Mutating a nanobody against a YbhB/YbcL family protein

Our target was a YbhB/YbcL family Raf kinase inhibitor-like protein from Lactobacillaceae: MKIEIPTMNGFIPDCYSKFANADQKIDGKPSRSFPIFITDAPDNAKTLAIYFRDFDSVPVCGFTWIHWLAANLPVQEIPANISHSKNKSIDFVQGNNSNISKFLGENSGPVEGYTGPMPPDKTHYYTLTVYALDT

Our starting binder was this nanobody, numbered sequentially along its chain: EVQLVESGGGLVQAGGSLRLSCVASGITISDHLIAWYRQPPGNERDWVATISGGRIRYADSVKGRFTVSRDNAKNTLYLQMNSLEPEDTATYYCWDAFTDIWGQGTLVTVSS

The two are predicted to dock like this:
């Protein structure tokens, strides 16, 4: 299985991250999820799961920052903004991101679904894992 | 200002061919991930194809029938559609994943 997301010289584009416009944020946090294009999925795959995280957050806050957990996605292209869209064309489940932590205080933004990169100190490296499941 | 302008849509009989164009301004399309989507009447938009750098990927429903190409000198993306079927009837859009800009679309109608 091969996956592709939009990158600009290895960087996540502004509309999915810290530099997003106000209409791409919820409570000041980047909330427009990027698309994920998938090819060569296993023939027996029935669903996809997503784990998007930042390991470079450990020096800043002492733990890995979870940006997106999702499951029961159909084996297809994952559209942009699927995480917080009011459109219910795709039925899937999402877990908590690390905005639920007390590290951010009162202005945590959405604690479920996608929260985009907001590195406070320097360039961070993010890891996206997409799982193809037979269930 | 970033703009994407699709053209080349029209009415064609089943089994026929069309070539769509997407002319970009305000960006250099060779530096971006650009996608073709289509929206059948009364339905959601469906992914058709992507081009990113030298890599082109297709949805399974169009693989082998549709071909993406790019003319960097004209800043233009093409979608060559062959062996068209009535199910290919849709408004076709190009989309820049980096700026989140859509074109206005071009209608393709495939008659049986």

Every structure and every effect on binding here came from a prediction model, and none from a laboratory measurement.

The first step was R55K, in the binder's CDR2, where the arginine formed a salt bridge with target E4. In the prediction, R55K appeared to have no real effect on binding. The lysine found no steady partner, and binder R57 lost touch with target K2, so this bridge seemed dispensable. The starting design remained our reference, the best so far.

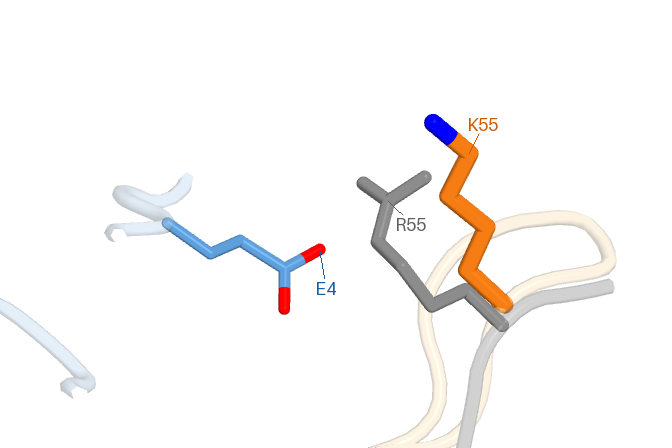
R55K near target E4, with the old side chain in gray, the new one in orange and target residues in blue. Only one of the repeated predictions is pictured each time, with dashes for its possible hydrogen bonds; the text follows the consensus of the predictions, so the two can differ.

Next came R57Y. This CDR2 arginine also bridged to target E4, hydrogen-bonded to T39 and lay against K2. With the tyrosine introduced, binding was predicted to stay about the same. Y57 hydrogen-bonded to E4 and rested on E4 and T39, perhaps making up for the lost charge pair. We kept the reference.

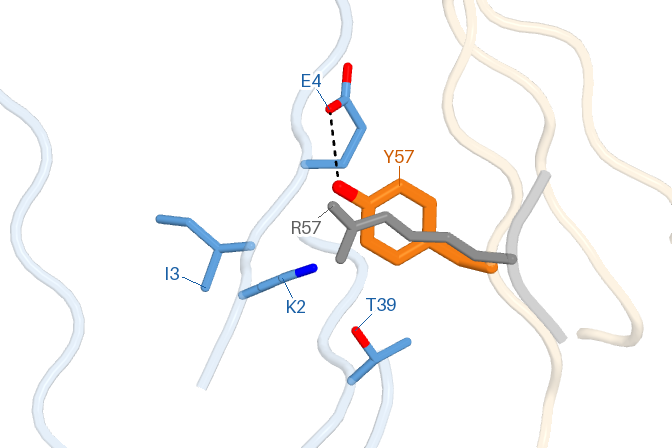
R57Y with target K2, I3, E4 and T39.

The third step combined G54D and F98Y. G54 in CDR2 had no steady contact, while F98 in CDR3 sat against the target loop formed by P6, T7, M8 and P13. From what the model said, the pair likely diminished binding. It could not place the binder reliably, so no contacts told us which mutation was responsible. Neither was kept.

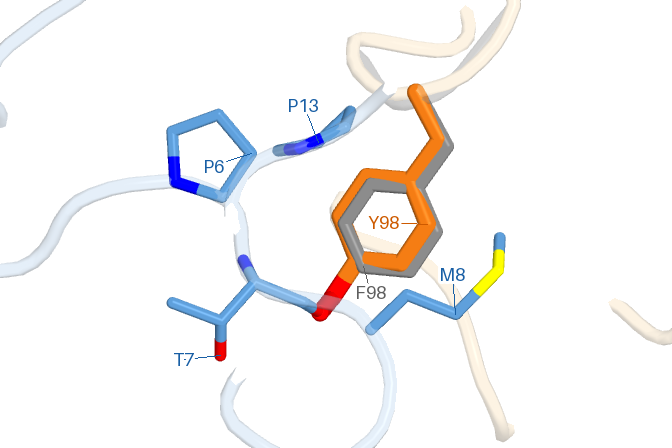
F98Y with target P6, T7, M8 and P13.

Then came F98I, replacing the ring on that same loop with a branched aliphatic group. It appeared to improve predicted binding greatly. Isoleucine touched the same residues, and binder H32 now met target M8. Presumably a more compact hydrophobic side chain fitted better among the prolines and methionine. This became the reference.

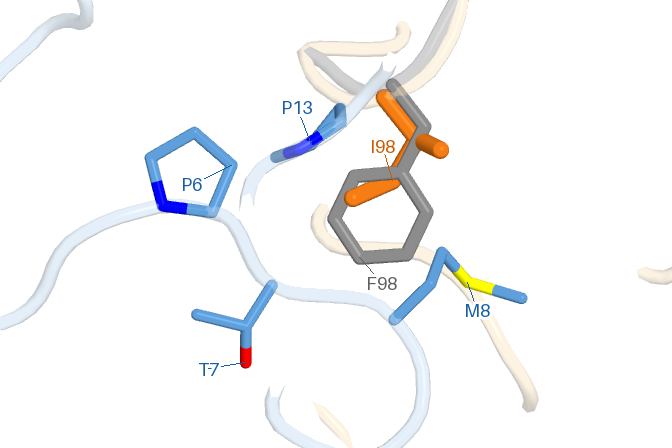
F98I with target P6, T7, M8 and P13.

S52E changed a CDR2 serine that hydrogen-bonded to target E4. With the glutamate in place, binding was expected to weaken sharply. The model settled on no trustworthy arrangement, but a longer, negative side chain beside E4 would plausibly be repelled. We kept the serine.

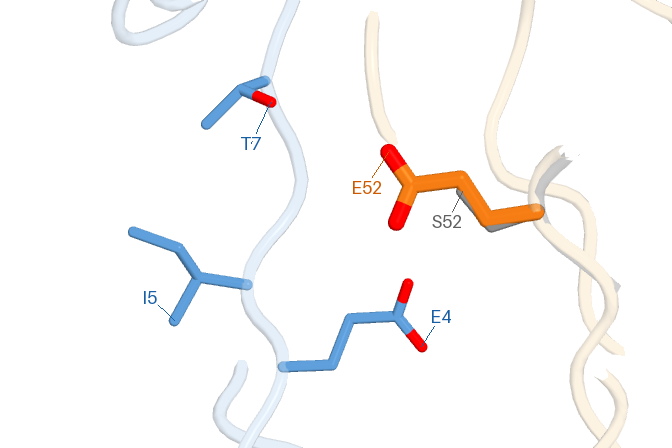
S52E laid onto the reference's pose, with target E4, I5 and T7.

The sixth step paired T50A with I98Y. T50 in CDR2 lay against target F37, and I98 against the P6 loop. According to the model, these likely diminished binding a great deal. The binding mode was uncertain, and this step alone could not separate trimming one side chain from enlarging the other. Both were dropped.

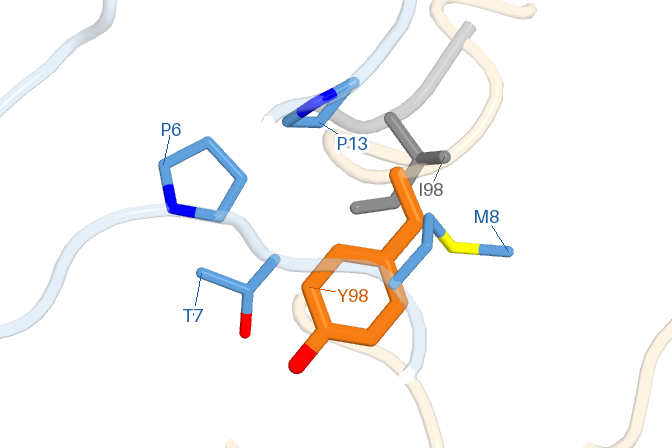
I98Y with target P6, T7, M8 and P13.

Next were D31W and R57E. D31 in CDR1 only grazed target M8, whereas R57 touched K2 and T39 and bridged to E4. Together they appeared to impair predicted binding severely, and no dependable complex emerged. Another negative charge near E4 was a reasonable suspect, though the bulky tryptophan could also have contributed. The reference stood.

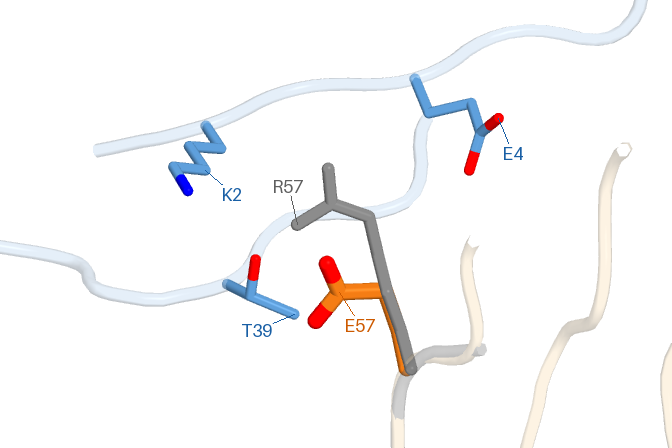
R57E laid onto the reference's pose, with target K2, E4 and T39.

D31N removed the charge from the residue grazing target M8. With this mutation, binding was predicted to stay about the same. Asparagine brushed M8 just as lightly, suggesting that the charge did little at this edge of the interface. It was not adopted.

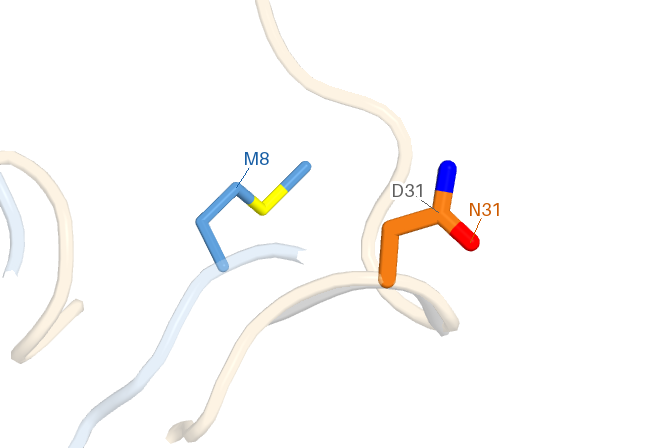
D31N beside target M8.

The ninth step joined D31K, again beside M8, with R57I, at the arginine touching target K2, E4 and T39. From what the model said, they likely left binding about unchanged. K31 stayed peripheral, I57 lay on target F37 and T39, and binder L33 reached I5. The salt bridge from position 57 vanished, as did hydrogen bonds from binder S52 to E4 and Y37 to E77. Nonpolar contact may have offset those losses. The reference stayed.

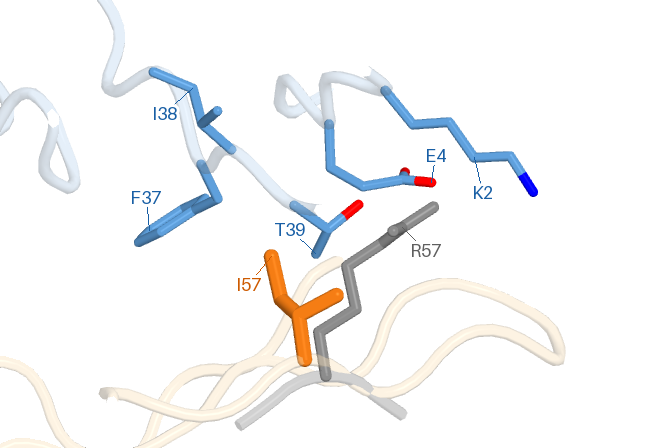
R57I with target K2, E4, F37, I38 and T39.

S52A took away the hydroxyl that bonded to target E4. It appeared to make little difference to predicted binding. Alanine simply rested against E4, while binder L33 lost its contact there. So the hydrogen bond looked optional, and the trouble with glutamate was more likely its charge or size. We kept the reference.

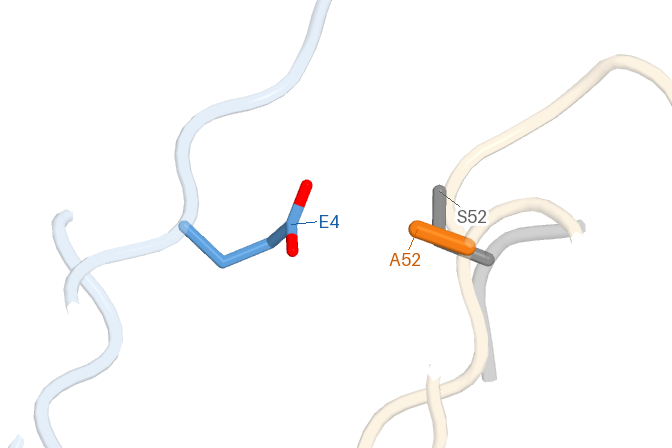
S52A beside target E4.

I98G removed the side chain lying against target P6, T7, M8 and P13. With glycine there, binding was expected to weaken. It only skimmed P6, M8, P13 and C15, and binder D100 lay less closely against target R32. The loop apparently needed some hydrophobic bulk to cover it, and isoleucine stayed.

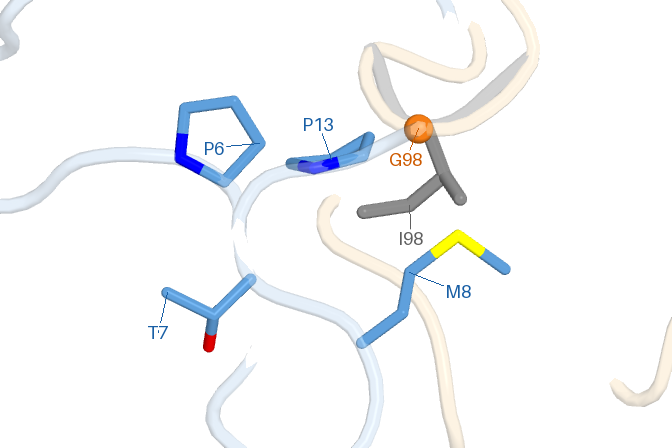
I98G with target P6, T7, M8 and P13.

Then I98Y was made by itself, against that same loop. By the model's account, it likely diminished binding greatly, and the binder could not be positioned with confidence. Tyrosine alone was thus enough to account for the sixth step, leaving T50A unjudged. Since phenylalanine had been tolerated, the added hydroxyl may have been too large or too polar here. The reference was unchanged.

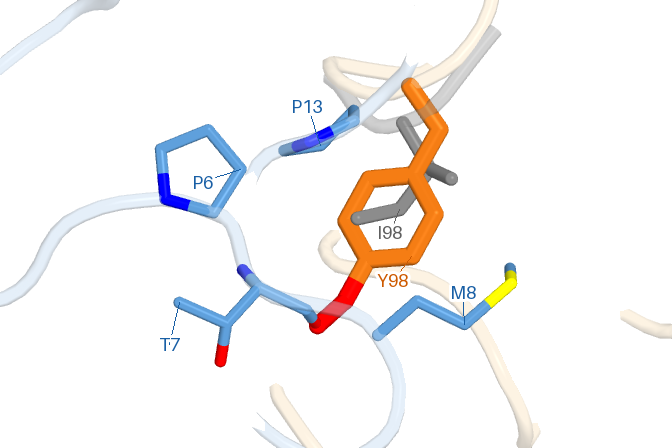
I98Y, on its own, with target P6, T7, M8 and P13.

L33V shortened a CDR1 leucine that spanned target E4, P6 and F37. It appeared to impair predicted binding. Valine retained only P6, probably because it lacked the reach to cover the neighboring strands as well. We kept the leucine.

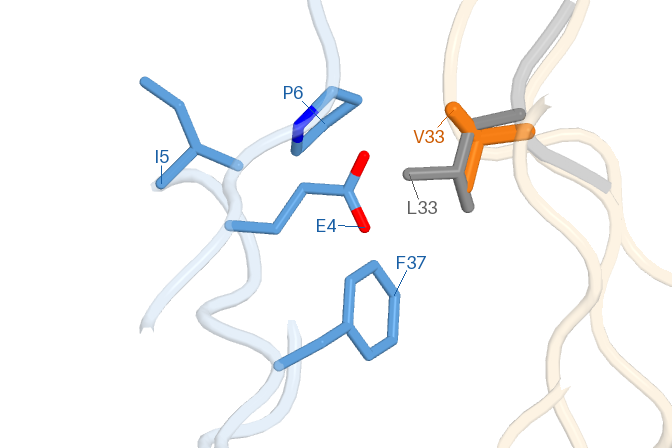
L33V with target E4, I5, P6 and F37.

The next step combined S52N and W95F. S52 hydrogen-bonded to target E4, and W95 in CDR3 rested on P35 and A80. With both introduced, binding was predicted to improve. N52 preserved the hydrogen bond, while F95 made only light contact with Y16, P35 and A80. Binder A35 gained contact with target F37, and W47 with T39. The smaller ring may have let the surfaces settle closer, but neither mutation could be credited alone. Both went into the new reference.

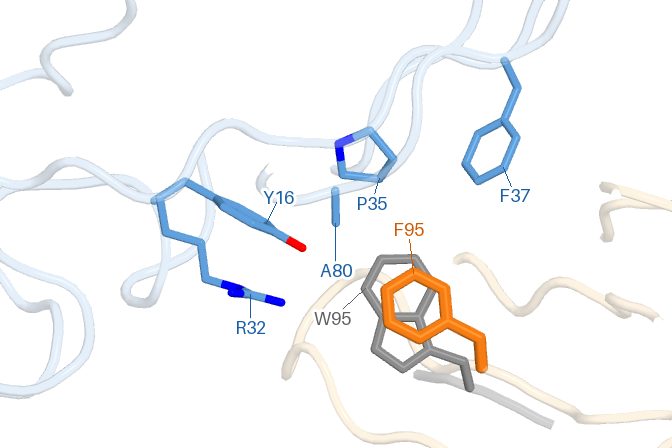
W95F with target Y16, R32, P35, F37 and A80.

D31E lengthened the acidic residue at the fringe of target M8. From what the model said, it likely had no appreciable effect on binding. Glutamate also just brushed M8, consistent with a position too peripheral for its charge to matter. The reference remained.

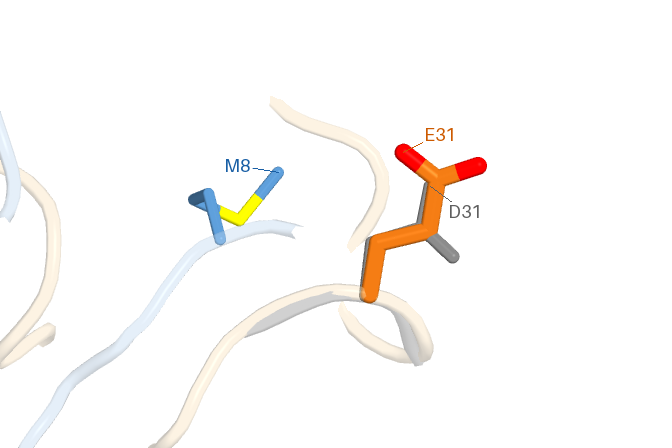
D31E beside target M8.

Then came L33I with T50W. In this reference, L33 touched target P6 and F37, and T50 touched F37. The pair appeared to impair predicted binding badly. W50 spread across E4, F37 and T39, but I33 lost P6, and the binder's framework residues Y37 and W47 lost F37 and T39, respectively. Tryptophan may have crowded out its neighbors, or isoleucine may have been the wrong shape. Neither was retained.

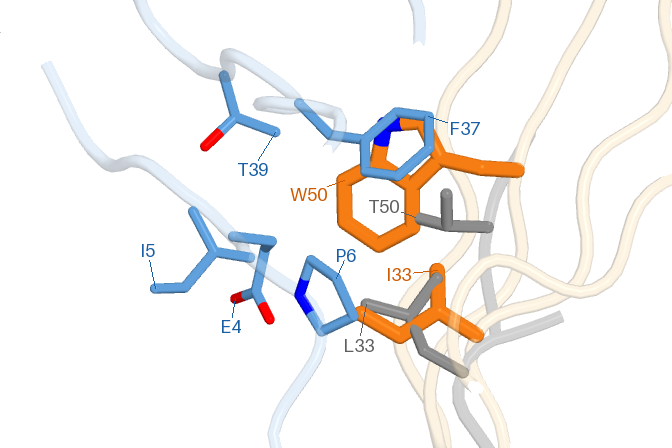
L33I and T50W with target E4, I5, P6, F37 and T39.

I98H and T99F were both in CDR3, where I98 covered the P6 loop and T99 grazed target C15. With these in place, binding was expected to weaken. Histidine kept the loop contacts and added a hydrogen bond to the T7 backbone, F99 still hardly met C15, and binder L33 reached I5. The contacts did not explain the decline, although a polar ring at 98 may have suited the loop poorly. We kept the reference.

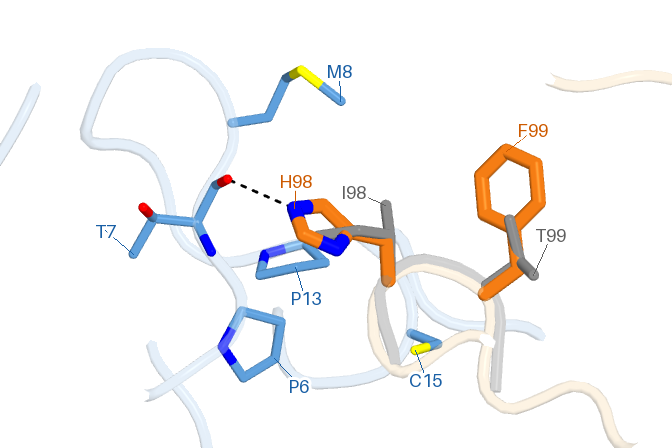
I98H and T99F with target P6, T7, M8, P13 and C15.

T50L replaced the threonine against target F37 with a longer, wholly nonpolar side chain. According to the model, it likely enhanced binding. Leucine touched both F37 and E4, and binder L33 gained I5. It plausibly filled the space beside the aromatic ring without crowding its neighbors, and it was carried forward.

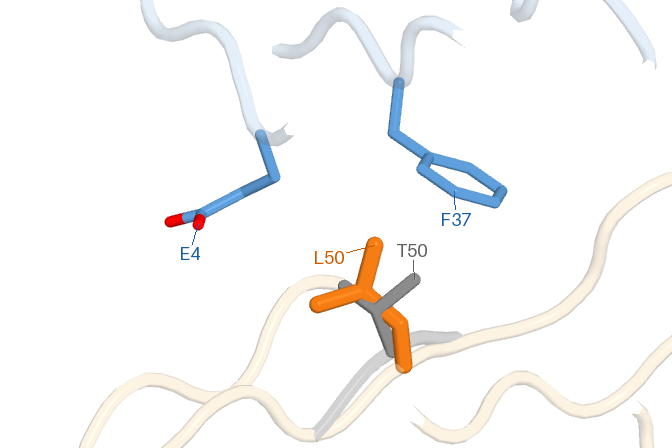
T50L with target E4 and F37.

That gave the best design overall, carrying T50L, S52N, W95F and F98I. It was predicted to bind far better than the start, with moderate confidence in the interface. Its sequence was: EVQLVESGGGLVQAGGSLRLSCVASGITISDHLIAWYRQPPGNERDWVALINGGRIRYADSVKGRFTVSRDNAKNTLYLQMNSLEPEDTATYYCFDAITDIWGQGTLVTVSS

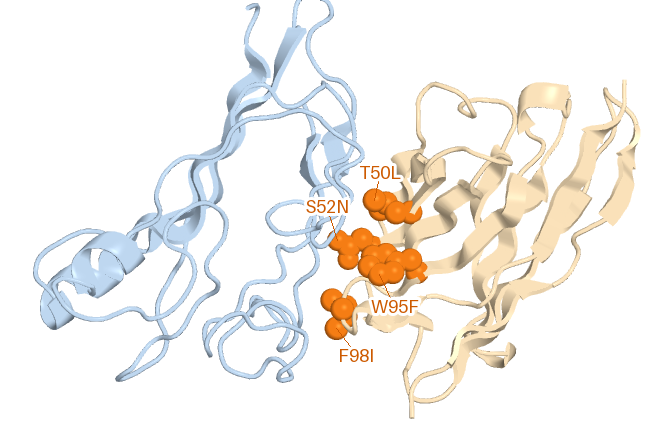
The final complex, with the target in pale blue, the binder in pale orange and side chains that differ from the start as orange spheres.

So what did this target want? Above all, the predictions favored medium-sized aliphatic side chains: isoleucine at binder position 98 against the target's P6, T7, M8 and P13, leucine at 33 across P6 and F37, and leucine at 50 beside F37. They also favored N52 and F95, as a pair.

Around that core, binder N52, R55 and R57 met target E4. These polar contacts looked individually replaceable, and position 31 accepted neutral, positive and negative residues. Other contacts were present but never tested by mutation: binder Y37 and W47 on target F37 and E77, the A97 backbone with Y16, and D100 with R32.

The predictions argued against tyrosine or glycine at 98, valine at 33, and an acidic side chain near target E4, most clearly at 52. Tryptophan at 50 and histidine at 98 were also suspect, though each was tried only alongside another mutation.